User: The target is the phage gp6-like head-tail connector protein from Limosilactobacillus mucosae: MLTEQFYKHWSGDKLDSIQCDTRFVDDINDDLQYFIDAETGMCCDDGYTRDELSLYVDDDKLIDEIMKVACHRYGCEMFGDEIRAEHPEQVLQAMMTVYAWIVFSKEMK

The starting design is a 75-residue minibinder: QRSEEEIAEKRAEITLRRAKDADRLDDLSGLENLIAQLRALLAKGTINSPKIRSYYEEAIVEYEKAVERRRAAQQ

Predicted complex (target, then binder):
Amino acid sequence: MLTEQFYKHWSGDKLDSIQCDTRFVDDINDDLQYFIDAETGMCCDDGYTRDELSLYVDDDKLIDEIMKVACHRYGCEMFGDEIRAEHPEQVLQAMMTVYAWIVFSKEMK
Amino acid sequence: QRSEEEIAEKRAEITLRRAKDADRLDDLSGLENLIAQLRALLAKGTINSPKIRSYYEEAIVEYEKAVERRRAAQQ
Repeated sequence: MLTEQFYKHWSGDKLDSIQCDTRFVDDINDDLQYFIDAETGMCCDDGYTRDELSLYVDDDKLIDEIMKVACHRYGCEMFGDEIRAEHPEQVLQAMMTVYAWIVFSKEMK
Repeated sequence: QRSEEEIAEKRAEITLRRAKDADRLDDLSGLENLIAQLRALLAKGTINSPKIRSYYEEAIVEYEKAVERRRAAQQ
């Protein structure tokens, strides 16, 4: 079942990355996805989480703090605007933590 | 705090920004799927703001350019 949700992305003849469409959803109920770098095996969110957070927060300092806290909690790092980690569950948990923050910030105002 | 309209506008703006980085996506079928999704979104009639529609239309143009560049490179 999960393997049927994997999509390969190619750069010419070279496999560049693998996209995994998960059963989890973001703050607006769209399917959550993560990516695996074919060469290194590192997992990332391709910057989708920070982009989504930026819809609701204007302050870059606050954005960066929220992302940093979520990443540190699950052993992830920020690389540019991307969440990166060795294992998919680390990236997914960090992403979902940020999405939960967004949901609560909207519902508790 | 942003209104729903402001959020929708920024979402479209981010979509265009990501489309301008379309050369990161060398997967032709993935690019074509993104174009189809954006065209379907515009066809629904739920987006009436000219500015928001313009962002999505420009994103489609950027993805189409990436498709053409990729097809040319395969020759």

Where do they meet?

Reply: The binder's first helix lies against a helical stretch of the target. Binder I7, K10 and I14 rest on target L55, while binder R2, R11, R17, R18 and R24 form salt bridges with an acidic surface made of target D46, D51, E52, D58 and E82. All the structures and outcomes here are computed predictions, judged at the interface, and none is measured.

User: What does the binder substitution D27E do? This loop aspartate only grazes target K8 and H9.

Reply: The design ranks about level with the start, which remains the running best. The longer glutamate meets target Y7 and hydrogen-bonds to the backbone of K8, apparently without net benefit.

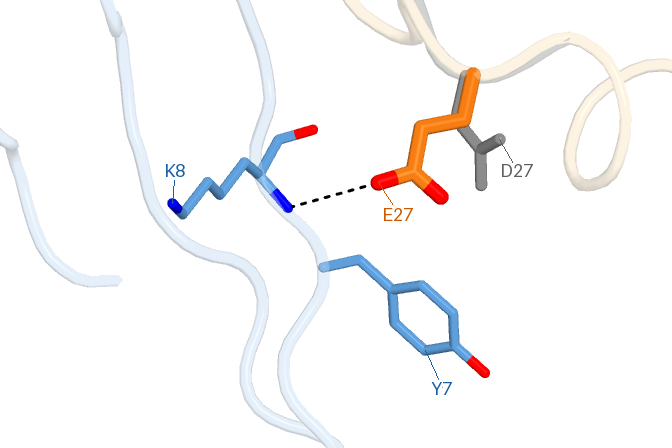
Binder D27E near target Y7 and K8, with the old side chain gray, the new one orange and target residues blue. Dashes in these pictures mark polar contacts in a single prediction; the text counts only contacts that most of the models share.

User: What about R18K, R24K, D27F and R70S together?

Reply: R18, in the first helix, forms salt bridges with target D46 and D51, hydrogen-bonds to the D46 backbone and leans on Y48. Loop residue R24 pairs with target D46 and E82, while D27 and the third helix's R70 brush K8/H9 and W10, respectively. This design is inferior by the score. Its placement is uncertain, and no single substitution can be blamed.

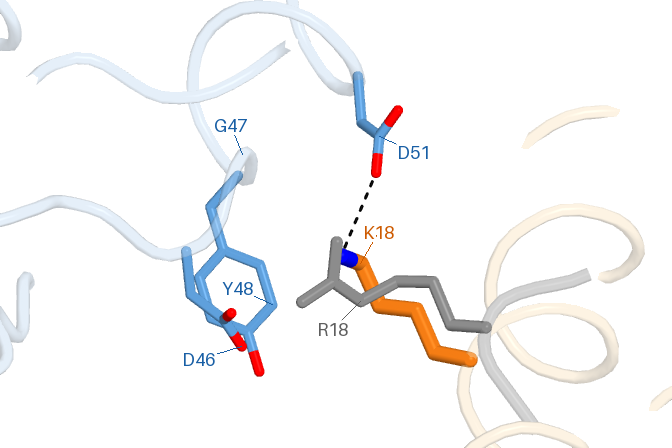
Binder R18K with target D46, G47, Y48 and D51.

User: Suppose the substitutions are R17I, R18E, R24N and R70E. R17, also in the first helix, pairs with target D51.

Reply: The design ranks far worse and yields no reliable pose. It removes three arginines from the acidic surface and puts a negative charge at position 18, so lost attraction and added repulsion are plausible causes.

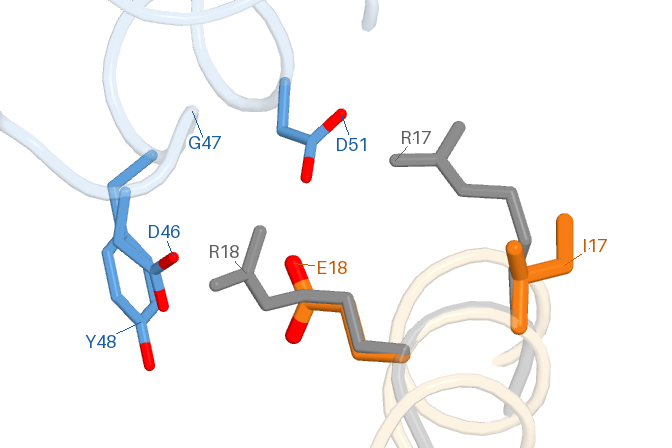
Binder R18E and R17I, overlaid on the earlier pose, with target D46, G47, Y48 and D51.

User: And R17Y alone, at that salt bridge to target D51?

Reply: It is predicted to impair binding severely, and the binder can no longer be placed with confidence. Tyrosine cannot supply the positive charge, which suggests the salt bridge matters, though the ring may also fit poorly.

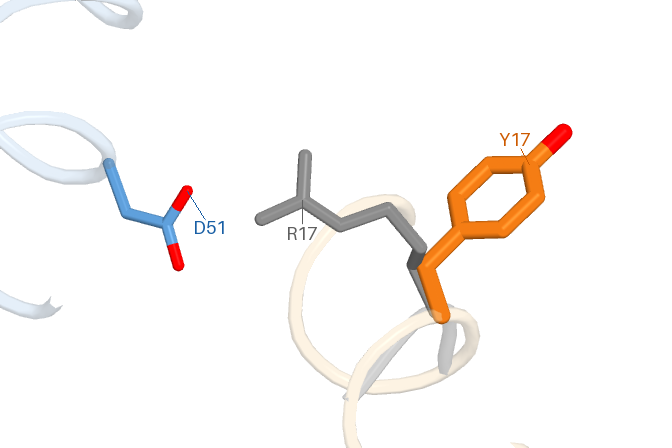
Binder R17Y, overlaid on the earlier pose, with target D51.

User: How does R24K fare by itself? The arginine bridges target D46 and E82.

Reply: The ranking is essentially unchanged, and the start stays the running best. The lysine loses both salt bridges and only skims target H9. Those bridges seem dispensable here, at least when the residue stays positive.

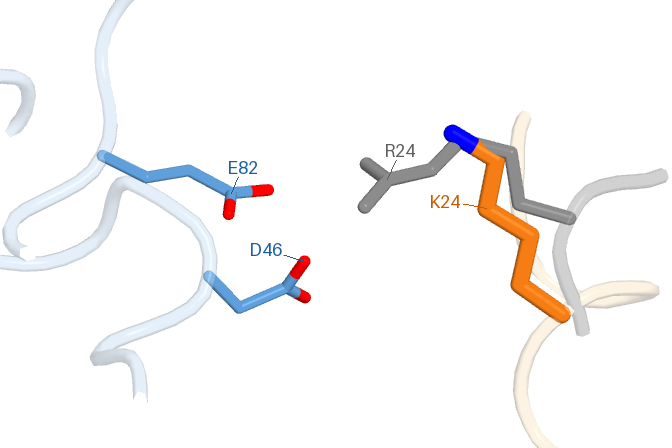
Binder R24K with target D46 and E82.

User: Consider S3T, D23K, D26P and D27P, all in loops. S3 and D23 have no consistent target contact, D26 grazes target W10, and D27 grazes K8 and H9.

Reply: This design is superior by the score and becomes the running best, carrying all four forward. P27 rests against target H9, while T3, K23 and P26 make no lasting contact. Binder R24 gains a hydrogen bond to the target's D46 backbone and a salt bridge with D81. Prolines may stiffen the loop, and losing three aspartates may suit an acidic target, but the contributions cannot be separated.

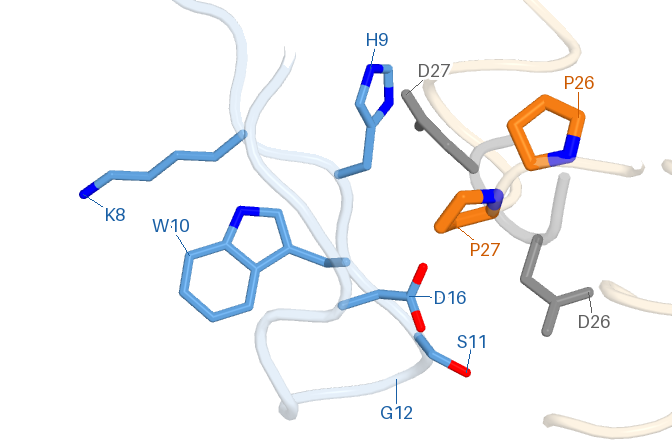
Binder D27P and D26P with target K8, H9, W10, S11, G12 and D16.

User: What happens with D21N on that background? This loop aspartate has no regular partner on the target.

Reply: It ranks worse than the running best. N21 has no partner either, but other contacts move. Binder R18 gains a hydrogen bond to the target's G47 backbone and R24 meets F35, while R2 loses its D58 salt bridge and R24 loses D81 and the D46 backbone. D21 may help position the loop, so removing negative charge is not automatically helpful.

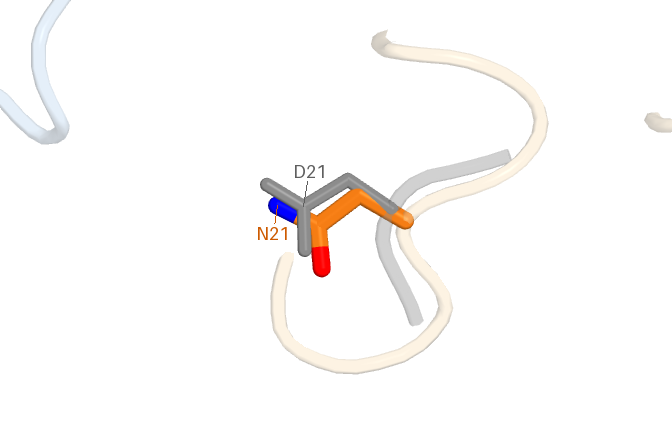
Binder D21N, with the old binder overlaid on the new pose and no target residue close enough to draw.

User: And L28I, in the second helix, where the leucine does not engage the target?

Reply: The score hardly distinguishes it from the running best, which stays. Isoleucine does not engage the target either, and this conservative swap appears tolerated.

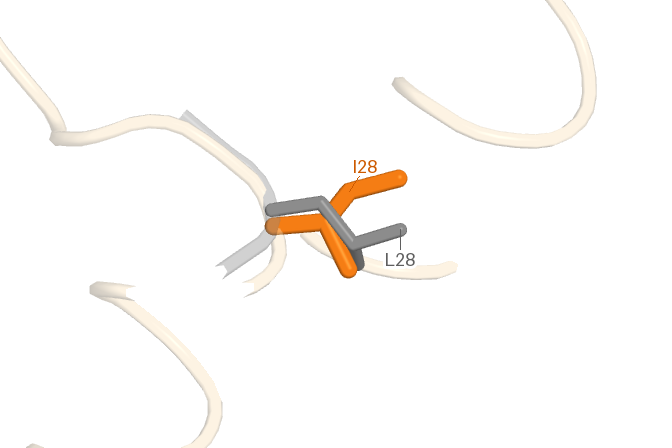
Binder L28I, with the old binder overlaid on the new pose and no target residue in range.

User: What do R2N, I14R, R18H and P27R do together?

Reply: R2, in the opening loop, hydrogen-bonds to the backbone of target S54 and L55 and pairs with D58. I14 lies against target D51 and L55, R18 bridges D46 and D51, and P27 touches H9. The design is far inferior by the score, with no trustworthy pose. The new arginines evidently do not compensate for what is removed, suggesting that where a charge sits matters.

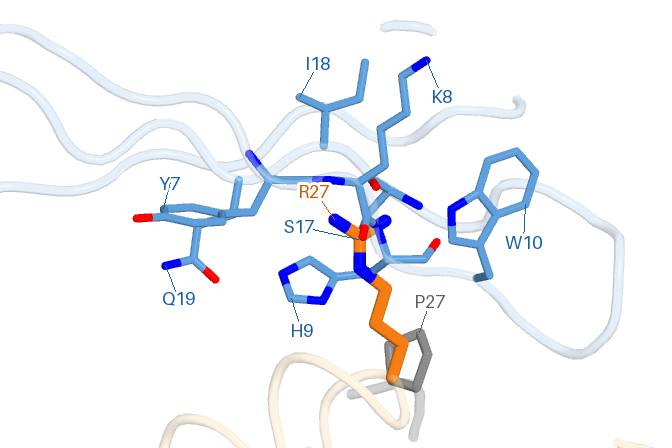
Binder P27R, overlaid on the earlier pose, with target Y7, K8, H9, W10, S17, I18 and Q19.

User: Take R2H, I7D, R24M and P27I. Besides the R2 and P27 contacts, these involve I7 against target Y56 and R24 paired with D46, D81 and E82.

Reply: The combination is predicted to impair binding greatly, and its pose is unresolved. Two charged partners for the acidic surface disappear and an aspartate replaces a hydrophobic contact. Any of these could contribute.

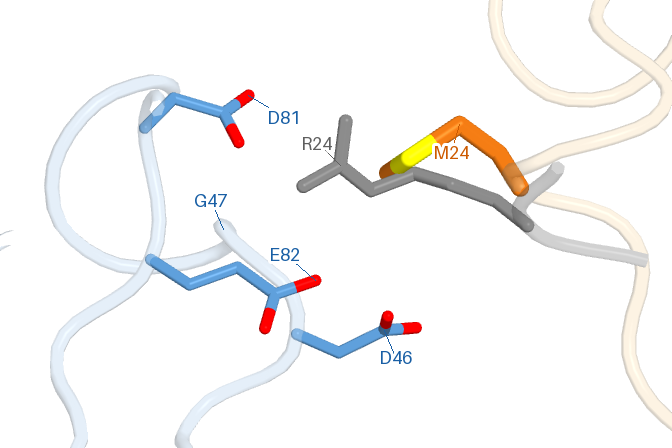
Binder R24M, overlaid on the earlier pose, with target D46, G47, D81 and E82.

User: How about R11D, R18N, P27R and S29H?

Reply: R11, in the first helix, pairs with target E52 and lies against L55. R18 holds D46 and D51, P27 meets H9, and S29, in the second helix, has no stable contact. This design ranks far worse and has no dependable placement. Reversing the charge facing E52 while neutralizing position 18 is a likely cause, though neither is isolated here.

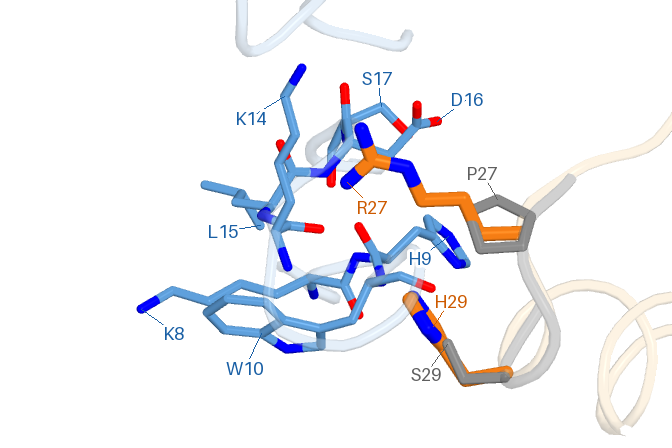
Binder P27R and S29H, overlaid on the earlier pose, with target K8, H9, W10, K14, L15, D16 and S17.

User: What if only R18T is made, at the residue contacting target D46, Y48 and D51?

Reply: By the score it is far inferior, and the prediction settles on no clear pose. Threonine is short and neutral, so it probably cannot span the two aspartates or cover Y48.

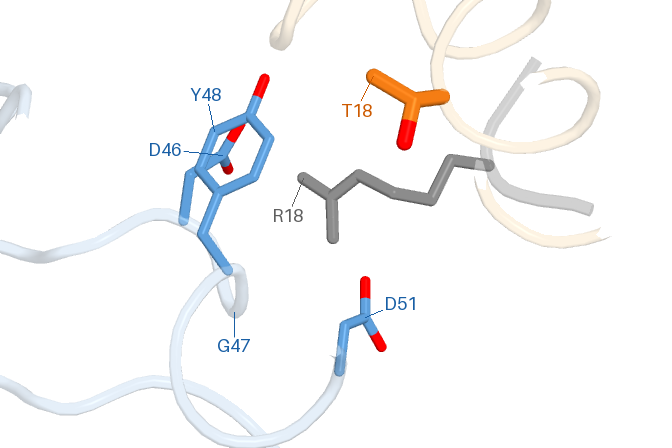
Binder R18T with target D46, G47, Y48 and D51.

User: What about R2H, R11G, R24Q and P27I? The arginines pair with target D58, E52 and the D46/D81/E82 group, respectively, and P27 touches H9.

Reply: The design ranks far worse, and the binder sits in a different pose. H2 hydrogen-bonds to target Q5, and G11 has no persistent contact. Q24 meets target I28 and hydrogen-bonds with Y56 and K106, while I27 makes a backbone hydrogen bond with L55 and lies against Y56 and D58. These contacts apparently fail to replace the original charge pairing.

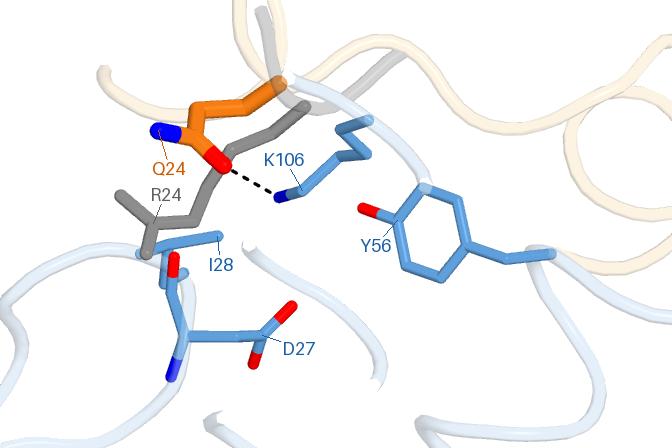
Binder R24Q, with the old binder overlaid on the new pose, near target D27, I28, Y56 and K106.

User: And R24N alone? The arginine has those three salt bridges and a hydrogen bond to the target's D46 backbone.

Reply: It is predicted to impair binding. Asparagine only brushes target D46 and E82. The earlier tolerance of lysine suggests that charge or length matters more than arginine itself, although that comparison used the starting loop.

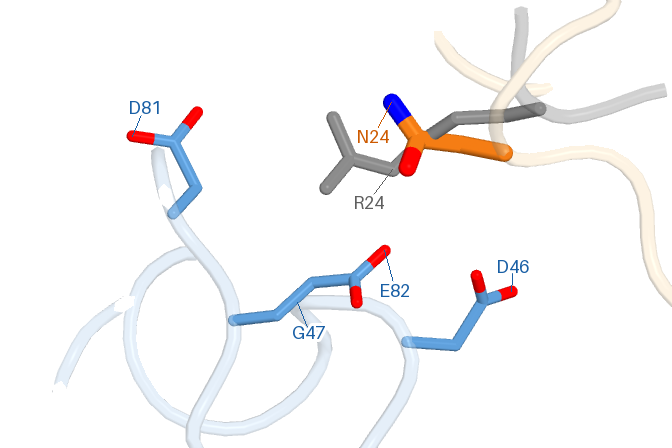
Binder R24N with target D46, G47, D81 and E82.

User: Consider I14V, R17M, R18Y and P27V. I14 lies on target D51 and L55, both arginines pair with D51, R18 also holds D46, and P27 meets H9.

Reply: This design ranks far below the running best, with no credible pose. Target D51 loses both of its positive partners, a likely cause given the single substitutions at 17 and 18. The valines' effects remain unknown.

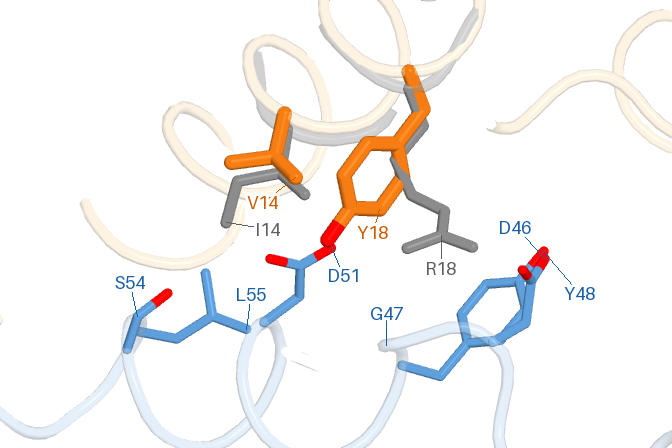
Binder R18Y and I14V, overlaid on the earlier pose, with target D46, G47, Y48, D51, S54 and L55.

User: What does R18K do by itself, at the arginine bridging target D46 and D51?

Reply: It is predicted to impair binding sharply. Lysine makes only glancing contact with target Y48 and D51. Binder R24 also loses its hydrogen bond to the D46 backbone, though R2 gains contact with D58. Charge alone seems insufficient: arginine's broad, flat guanidinium group can donate hydrogen bonds to several partners at once, in a way that lysine probably cannot match here.

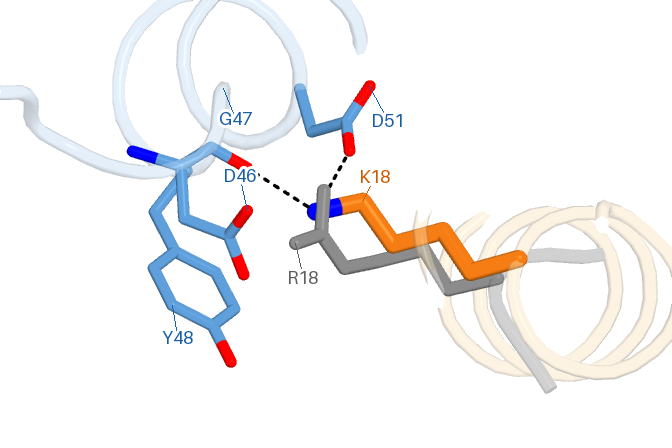
Binder R18K with target D46, G47, Y48 and D51.

User: And R39E, in the second helix, where the arginine makes no sustained contact with the target?

Reply: It is far superior by the score and becomes the running best. E39 makes no sustained contact either, but the pose shifts. Binder K23 gains a backbone hydrogen bond to target H9, and R24 hydrogen-bonds to S17 while losing D81, E82 and the D46 backbone. Binder D21 also comes close to the like-charged target D46. The contacts do not readily explain the gain, which may arise indirectly from how the binder's helices and loop settle.

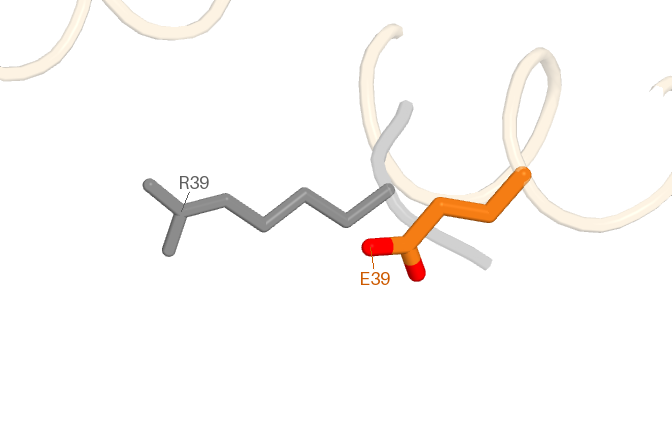
Binder R39E, with the old binder overlaid on the new pose and no target residue near enough to draw.

User: Which design is best overall?

Reply: The one carrying S3T, D23K, D26P, D27P and R39E. It ranks far better than the start, and its interface is predicted with confidence. Its sequence is: QRTEEEIAEKRAEITLRRAKDAKRLPPLSGLENLIAQLEALLAKGTINSPKIRSYYEEAIVEYEKAVERRRAAQQ

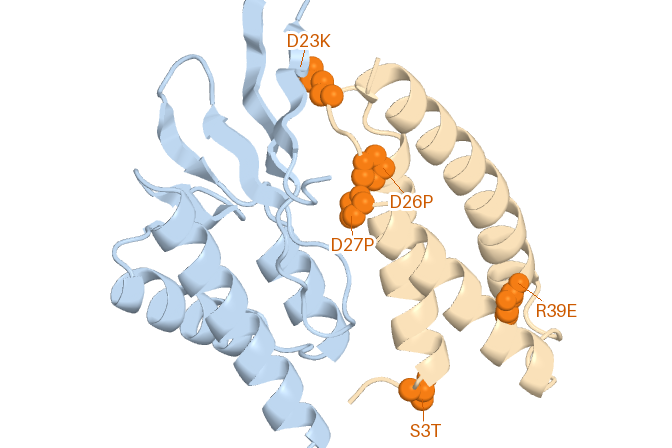
The whole final complex, with the target pale blue, the binder pale orange and the side chains that differ from the start as orange spheres.

User: So what does this target want from a binder?

Reply: The predictions favor precisely placed arginines facing its acidic surface. The clearest cases are binder R18, spanning target D46 and D51 beside Y48, and R17, paired with D51. A long positive side chain is also favored at 24, near target D46. Binder R2 and R11 pair with target D58 and E52, and I7, K10 and I14 supply nonpolar contact around Y56, L55 and D51, though none of these is tested alone.

In the final pose, binder L25 and P27 meet the target's strands around Y7, H9 and Q33, and S29, G30 and N33 hydrogen-bond around target I28, D30 and D31. Binder R70 pairs with target D21, while A73 and Q74 lie against Y7. The predictions favor glutamate at binder position 39 and, as a group, T3, K23, P26 and P27. They argue against replacing R18, even with lysine, and against tyrosine at 17 or asparagine at 21 or 24.